# Side-chain changes in a minibinder against a Pseudomonas YybH family protein

The target, a YybH family protein from an unclassified Pseudomonas: MSRQNPVLSASNAWIEHFNQGDASACAAGYSEDASLAAAPFGRFSGREAIHGFWQNILDLGFSNLTYHDVRLHVIDEDSALLSANWSMNKASGVISKELWVRGADNTWRLAEDDFTVLAQFAEPPAEHK

The starting binder, 63 residues in three helices: SEDEIEKYLLRFLMILIQMARRNSKSNSKESRSQFEFALNMFRFLLKLIKDGDEEALYRFLFN

Folding the sequences together gives this model.
């Protein structure tokens, strides 16, 4: 079994929490003072506001998140930038920047998250059967 | 059917209205952010309706 990059593992765990409908777990994946820019919906500072945002998204029925064309740029041993395309049941778009940071507890969390909705309805690319 | 679209659309709008009302009584940064979310989601829905693609509206509401 090959070892996966810890940032990719943390990103995959976050996606799984979202797909389980767990806004609290999604928010816990961010640093306490993280920032989220989620165009066109707004900007959210701190874990509490980010929790509310993801809870609102889940309450409105968004689900089935997948990332595509993930690119990872390692900055140093404690930080990395991730970009990707994303799709959900109700929308798709891009992630221009996810700044992942390793804290003193060795846990990787999002310090900055910047994504944009590009299409109002999107099915995942071709069904994955 | 048009009756099912209306039903789900009204349900979606009711959720947005409740989010806005819940967050209109507090002056905190968090409440202002959640109020703006509700407004921006409403604008997003209006754009979908304005663009006139009935199939996209169905998929948005029912997915």
């Amino acid at each position: 079994m090959s070892r996966q990059n810890p940032v990719l593992s943390a990103s995959n765990a976050w996606i799984e929490h979202f797909n389980q409908g767990d806004a609290s777990a999604c928010a816990a994946g961010y640093s306490e003072d993280a920032s989220l820019a989620a165009a066109p919906f707004g900007r959210f500072s701190g874990r509490e506001a980010i929790h509310g945002f993801w809870q609102n998204i889940l309450d409105l029925g968004f689900s089935n998140l997948t990332y595509h064309d993930v690119r990872l740029h390692v900055i140093d041993e404690d930080s990395a930038l991730l970009s990707a395309n994303w799709s959900m049941n109700k929308a798709s778009g891009v992630i221009s920047k996810e700044l992942w940071v390793r804290g003193a507890d060795n846990t990787w969390r999002l310090a900055e998250d910047d994504f944009t909705v590009l299409a109002q309805f999107a099915e995942p690319p071709a069904e994955h059967k | 059917s048009e009756d099912e679209i209306e039903k789900y659309l009204l349900r979606f709008l009711m959720i947005l209205i409740q989010m806005a009302r819940r967050n209109s009584k507090s002056n905190s940064k968090e409440s202002r952010s959640q109020f703006e979310f509700a407004l921006n989601m409403f604008r997003f829905l209006l754009k979908l309706i304005k663009d006139g693609d009935e199939e996209a509206l169905y998929r948005f509401l029912f997915n």

The site on the target combines a strand (Phe41 to Ser45), a helix (Glu48 to Leu60) and an edge that includes Phe62, Lys90, Gln120 and Phe121. The binder's first helix rests on target Leu60, its second lies along the strand and helix, and its third reaches the edge. All structures and outcomes here come from computation, and none has been measured. Each mutant is built on the running best and compared with it.

## Leu16Ser, Glu30Arg, Ser33Ile and Leu61Lys

Predicted binding for this mutant shows a large loss relative to the starting design, and no reliable complex emerges. Originally, binder Leu16 rests on target Leu60, Glu30 on target Glu48 and Ala49, and Ser33 on target Phe44, while Leu61 grazes target Lys90. Arginine could in principle complement Glu48, but the simultaneous changes hide any individual effect.

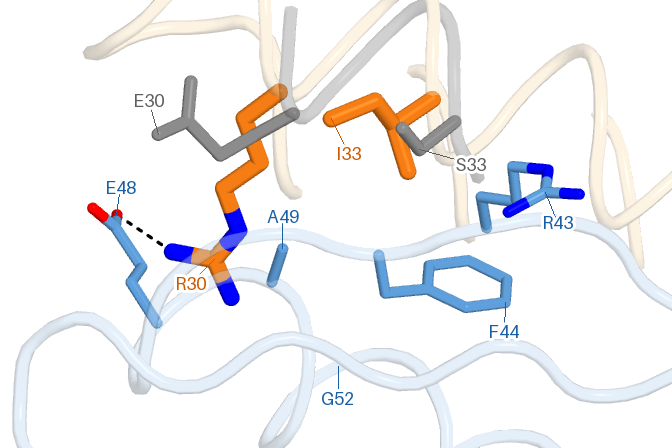
Ser33Ile and Glu30Arg near target Phe44, Glu48 and Ala49, with old side chains gray, new ones orange and target residues blue. Here and below, any dashes link polar atoms that lie close in one sampled model; the discussion ignores those that don't recur across predictions.

## Ser33Ala

After Ser33Ala, the binder is predicted to bind much more loosely, with no dependable bound position. The serine, in the second helix, sits against target Phe44, and alanine removes only its hydroxyl. That contact doesn't explain so large a drop, though polarity may matter here.

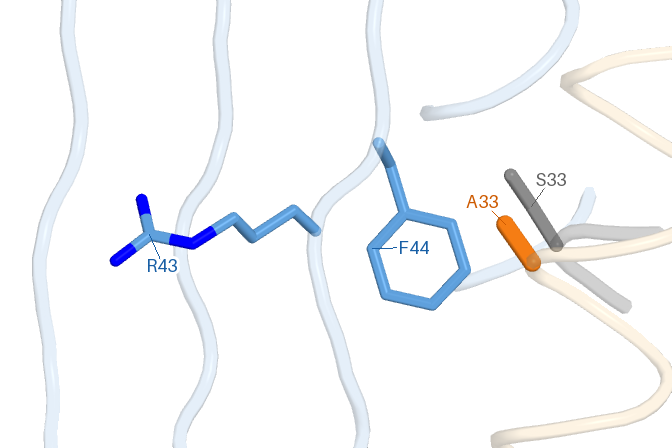
Ser33Ala beside target Arg43 and Phe44.

## Gln34Asn, Ala56Ser, Arg59Glu and Phe60His

Following these changes, the modelled complex shows severely impaired binding, and its arrangement is uncertain. Binder Gln34 normally hydrogen-bonds to target Asn56 and the Ala49 backbone. In the third helix, Ala56 brushes target Phe121, Arg59 leans on it, and Phe60 covers target Phe62 and Lys90. The charge reversal or the more polar ring could be costly, but neither is isolated.

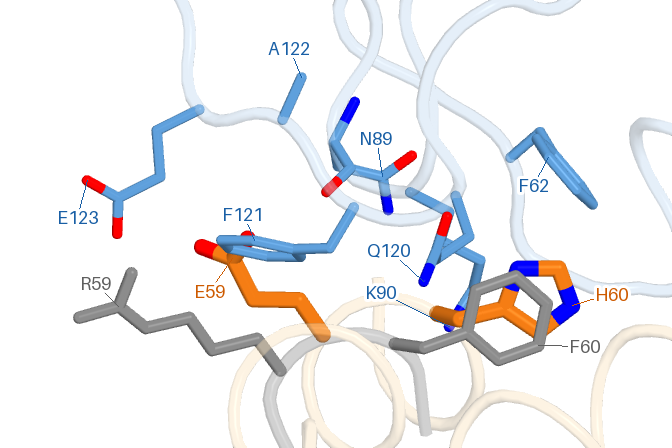
Phe60His and Arg59Glu near target Phe62, Lys90 and Phe121, with the mutant laid onto the earlier design's pose.

## Phe37Leu

The computed verdict on Phe37Leu is sharply reduced binding, without a credible docked structure. Binder Phe37 projects from the second helix into target Phe41, Phe44, Phe53, Asn56, Ile57 and Leu60. Leucine is also hydrophobic, but it is smaller and lacks a flat ring, so it probably cannot fill this aromatic pocket.

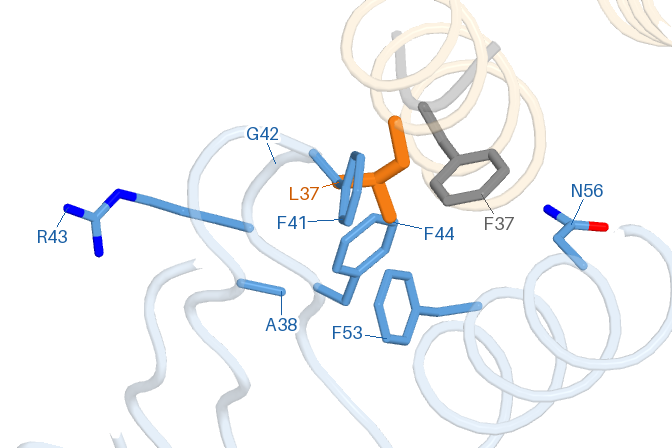
Phe37Leu among target Phe41, Phe44, Phe53 and Asn56, with the mutant superimposed on the earlier design's pose.

## Gln34Arg, Glu36Val, Arg59His and Phe60Tyr

Under these changes, predicted binding is far worse, and the binder cannot be placed with confidence. Binder Gln34 sits close against target Gly52, where a long arginine may fit poorly. Glu36 only skims target Phe41, while Arg59 and Phe60 meet the target's edge at Phe121 and Phe62. Any of the substitutions could contribute.

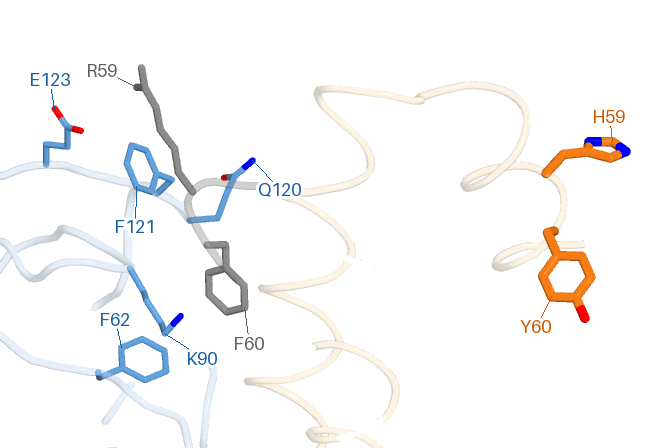
Phe60Tyr and Arg59His near target Phe62, Lys90 and Phe121, shown on the earlier design's pose.

## Ser33Glu

Here the change is Ser33Glu, and predicted binding is enhanced by it. Glutamate keeps the serine's contact with target Phe44, while binder Glu30 loses touch with target Ala49. The contacts offer no clear reason for the gain, although a longer side chain can lay its carbons on a ring and keep its polar tip exposed. This becomes the running best.

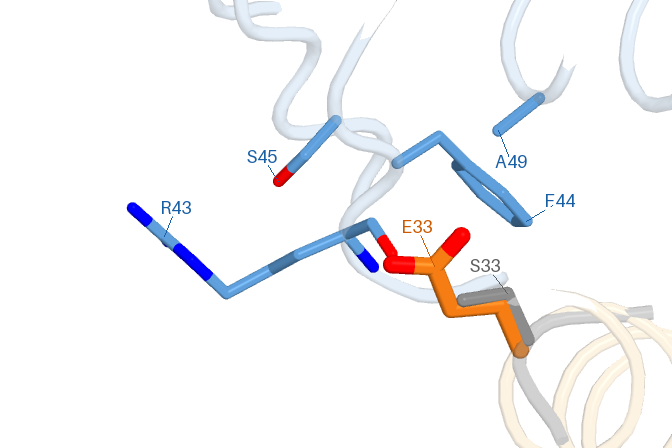
Ser33Glu beside target Arg43, Phe44, Ser45 and Ala49.

## Ile15Lys and Glu30Gln

Modelled binding for this pair is a gain over the running best, and both changes are carried forward. Binder Lys15, in the first helix, still lies on target Leu60 and adds a hydrogen bond to the target Asp59 backbone. Gln30 rests on target Glu48 and Ala49 without the former like-charge pairing, and binder Gln34 now touches target Phe44. Either the new bond or the relieved repulsion could explain the gain.

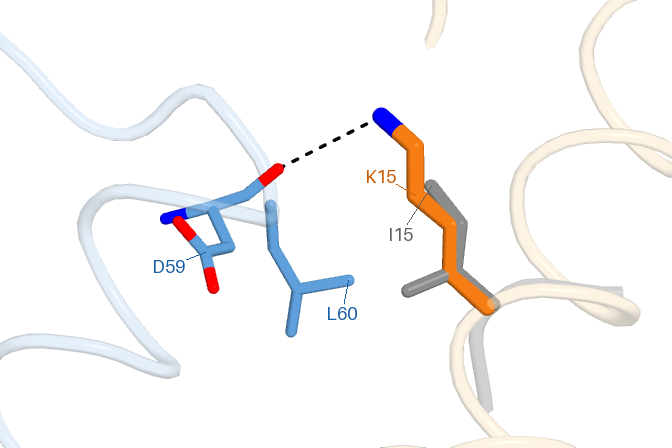
Ile15Lys next to target Asp59 and Leu60.

## Ser28Thr, Gln30Ala, Gln34Asn and Leu39Glu

After these changes, the binder is predicted to bind more tightly, and all four enter the running best. Binder Ala30 still meets target Glu48 and Ala49. The shorter Asn34 retains glutamine's contacts and adds a hydrogen bond to the target Phe53 backbone. Target Pro40 now touches binder Phe44 instead of Asn40, while binder positions 28 and 39 have no lasting target contact before or after.

Compact side chains may let the helices sit snugly, though the credit can't be divided. Gln34Asn also appeared in an earlier losing combination, so a group's result need not apply to each member.

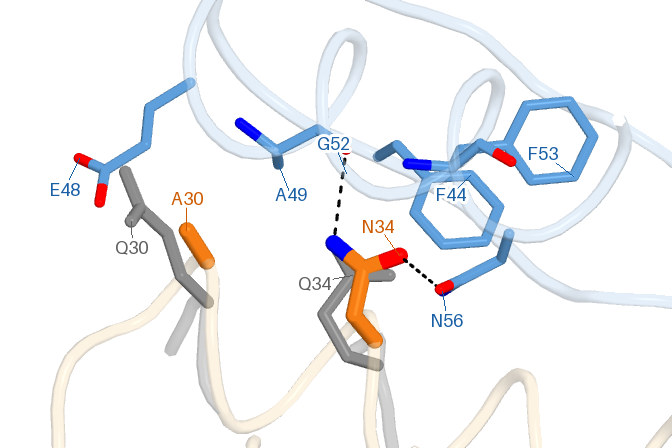
Gln34Asn and Gln30Ala against target Phe44, Glu48, Ala49, Gly52, Phe53 and Asn56.

## Glu33Gln and Arg59Ile

Following this pair, the complex shows greatly impaired binding in the prediction. In the running best, binder Glu33 now hydrogen-bonds to the side chain and backbone of target Ser45. Gln33 stays on target Phe44 but bonds to the target Arg43 backbone instead, and binder Ile59 only grazes target Phe121. Binder Ala30 and Asn34 also lose target Ala49.

New hydrogen bonds from binder Arg22 and Asn40 apparently don't compensate. A carboxylate may suit Ser45 better than an amide, but Arg59Ile could also be responsible.

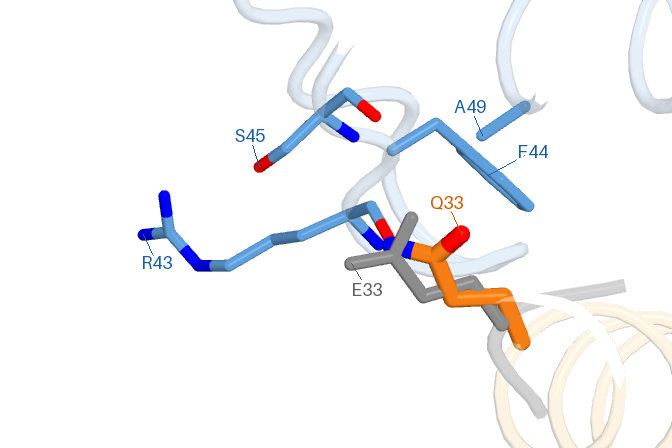
Glu33Gln beside target Arg43, Phe44, Ser45 and Ala49.

## Lys15Glu, Met19His, Phe60Glu and Leu61Trp

The predicted verdict on this mutant is greatly reduced binding, with no trustworthy complex. Glutamate at binder position 15 cannot donate lysine's hydrogen bond and puts negative charge near target Asp59. Met19His alters a contact with target Asn56 and Leu60, Phe60Glu puts charge by target Phe62, and Leu61Trp adds bulk near target Lys90. Each is a plausible cost.

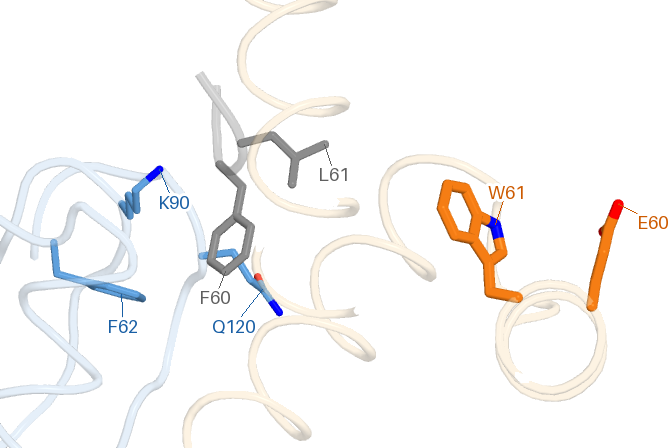
Phe60Glu and Leu61Trp near target Phe62 and Lys90, overlaid on the earlier design's pose.

## Asn34Tyr

Under Asn34Tyr, computed binding is much worse. Tyrosine keeps the contacts with target Phe44, Gly52 and the Ala49 backbone, but loses the hydrogen bonds to target Asn56 and the Phe53 backbone. Binder Ala30 leaves the target helix, and Glu33 loses the side chain of target Ser45. Despite new contacts from binder Asn23, Asn27 and Asn40, the ring seems too bulky for a spot that suits a small amide.

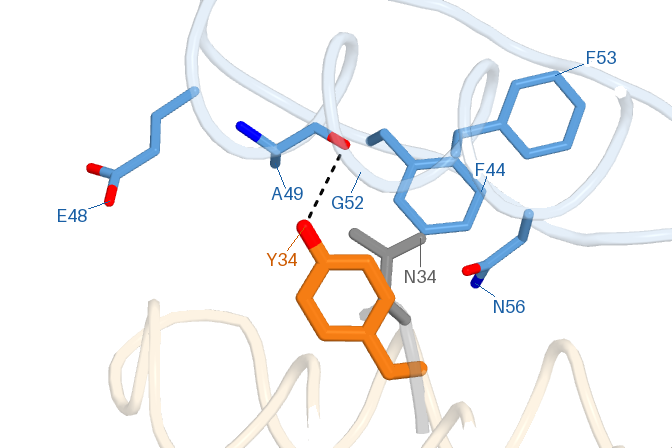
Asn34Tyr against target Phe44, Ala49, Gly52, Phe53 and Asn56.

## Arg59Gln

Here the change is Arg59Gln, and predicted binding is essentially unaffected by it. Glutamine lies against target Phe121 as arginine does, suggesting that this third-helix contact needs no positive charge. The running best keeps Arg59.

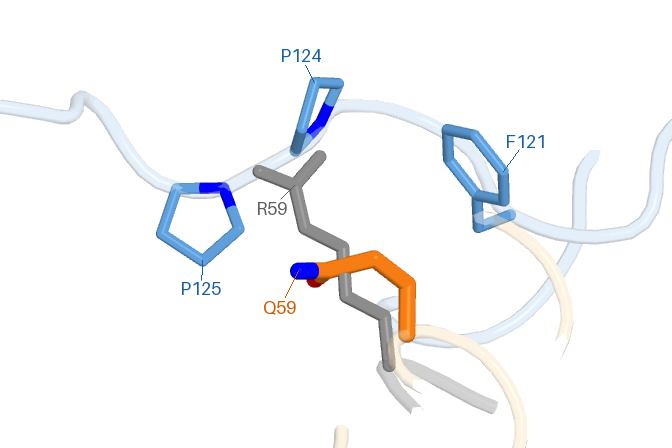
Arg59Gln near target Phe121, Pro124 and Pro125.

## Met41Asn

For Met41Asn, modelled binding shows a heavy loss against the running best, and no convincing bound structure. Binder Met41, a helical turn from Phe37, nestles among target Phe41, Leu60 and Phe62. A short, polar asparagine would probably leave a gap and bury an amide among groups that cannot hydrogen-bond to it.

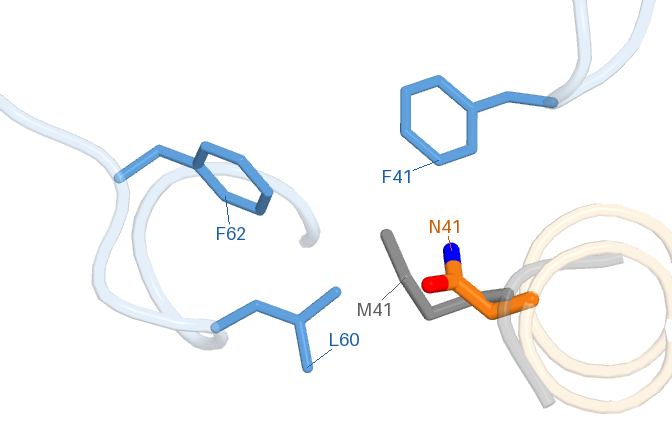
Met41Asn among target Phe41, Leu60 and Phe62.

## Leu16Ala and Arg59Gln

After this pair, the binder is expected to bind far more loosely, and its placement is unresolved. Arg59Gln alone preserves the contact with target Phe121 and is tolerated, which points to Leu16Ala. Alanine probably cannot cover target Leu60 as leucine does, and it may also loosen the binder's own helix packing.

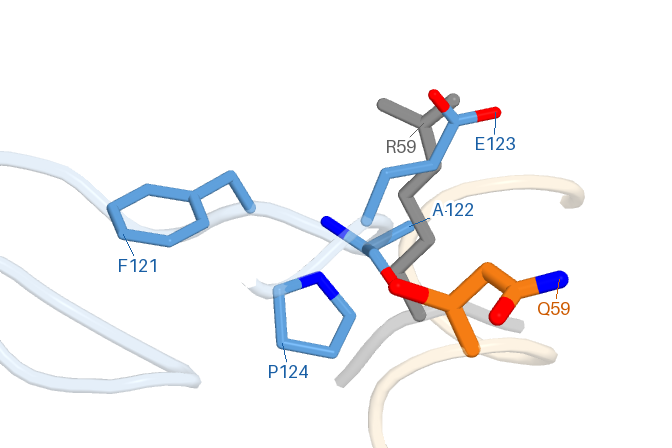
Arg59Gln near target Phe121 and Glu123.

## Phe60Ile

Following Phe60Ile, the complex shows roughly unchanged predicted binding. Isoleucine still touches target Phe62 and Lys90 and keeps the backbone hydrogen bond to Lys90, which binder Arg59 now also contacts. A hydrophobic side chain without a ring appears sufficient here, but the change is not carried forward.

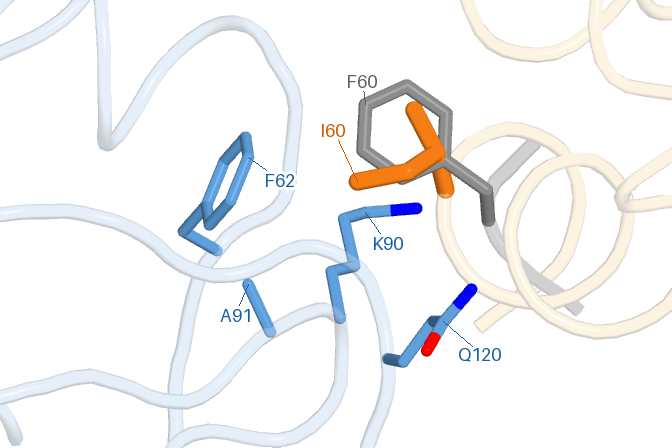
Phe60Ile beside target Phe62 and Lys90.

## Met19Gln

The computed verdict on Met19Gln is little change in binding. In the first helix, glutamine gives up methionine's contact with target Leu60, stays against target Asn56 and hydrogen-bonds to its backbone. Binder Ala56 also settles on target Phe121. The gains and loss may cancel, and Met19 stays.

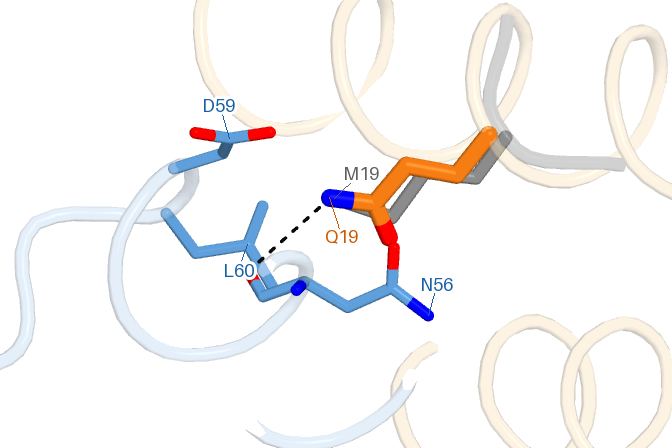
Met19Gln near target Asn56, Asp59 and Leu60.

## Leu16Ala, Met19Gln, Glu55Ala and Phe60Ile

Under this combination, expected binding is far worse, with no well-defined complex. Met19Gln and Phe60Ile are each tolerated alone, and binder Glu55 has no persistent target contact. Leu16Ala is again the likeliest cause, especially as Met19Gln may uncover target Leu60 further, though this mutant doesn't isolate it.

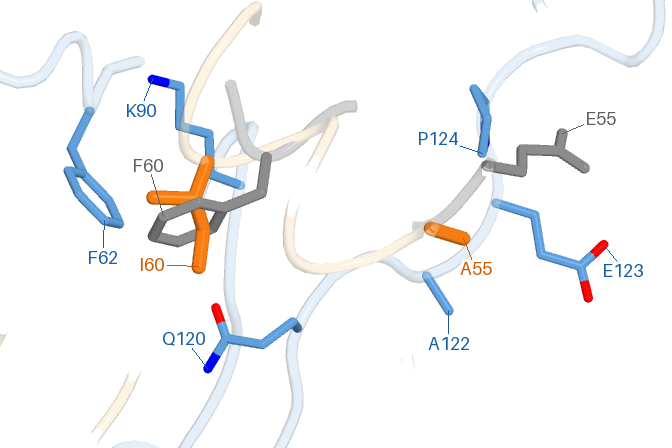
Phe60Ile and Glu55Ala near target Phe62, Lys90 and Gln120.

## Leu48His and Phe60Ile

Here Leu48His joins Phe60Ile, and modelled binding is about the same. Binder position 48, in the second helix, trades a glancing contact with target Gln120 for one with target Ala119. Ile60 keeps its backbone bond to target Lys90 but loses its packing, while binder Arg59 gains contact with Lys90 and bonds to the target Met88 and Ala91 backbones. This edge seems able to rearrange at little cost. Neither change is kept.

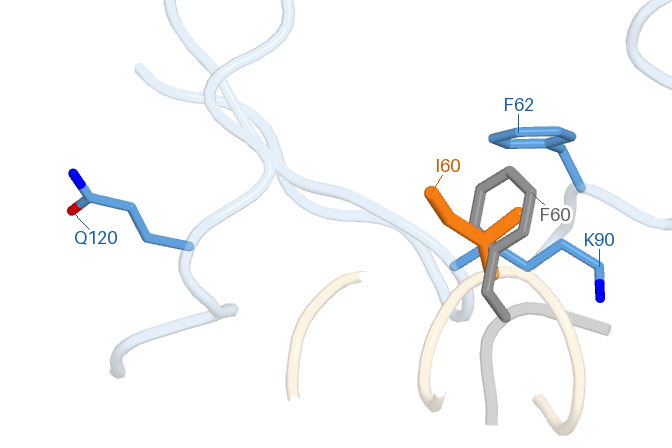
Phe60Ile near target Phe62, Lys90 and Gln120.

## The overall best design

The best design carries Ile15Lys, Ser28Thr, Glu30Ala, Ser33Glu, Gln34Asn and Leu39Glu. It is predicted to bind far better than the start, with a confidently modelled interface.

Its sequence: SEDEIEKYLLRFLMKLIQMARRNSKSNTKASRENFEFAENMFRFLLKLIKDGDEEALYRFLFN

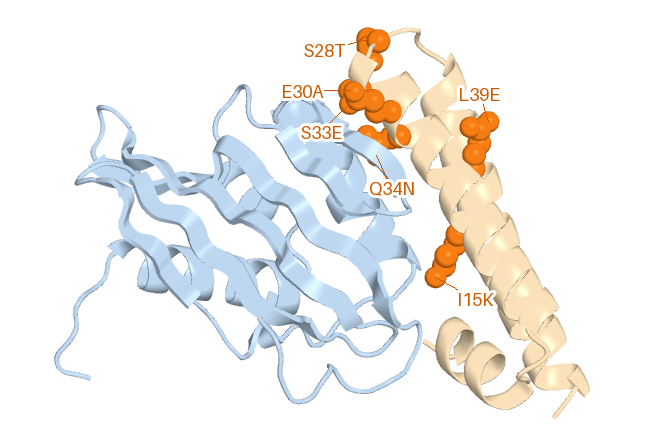
The final complex, with the target pale blue, the binder pale orange and side chains that differ from the start as orange spheres.

## What this target wants from a binder

The predictions favor a well-filled hydrophobic center: an aromatic ring at binder position 37 in the pocket of target Phe41, Phe44 and Phe53, a long nonpolar side chain at 41, and leucine at 16 against target Leu60. Binder Phe12 and Phe44 extend this surface, though neither is varied here.

Around that center they favor polar groups with partners. These are glutamate at binder position 33 by target Phe44 and Ser45 and, on evidence from combined changes, a small amide at 34 against the target helix, lysine at 15 by target Asp59, and an uncharged residue at 30 facing target Glu48. There is more latitude at binder positions 19 and 59, which accept glutamine, at 60, which accepts isoleucine, and at the peripheral 48.

The predictions argue against shrinking binder positions 16 or 37, putting a short polar residue at 41, using alanine at 33, or crowding 34 with a bulky ring.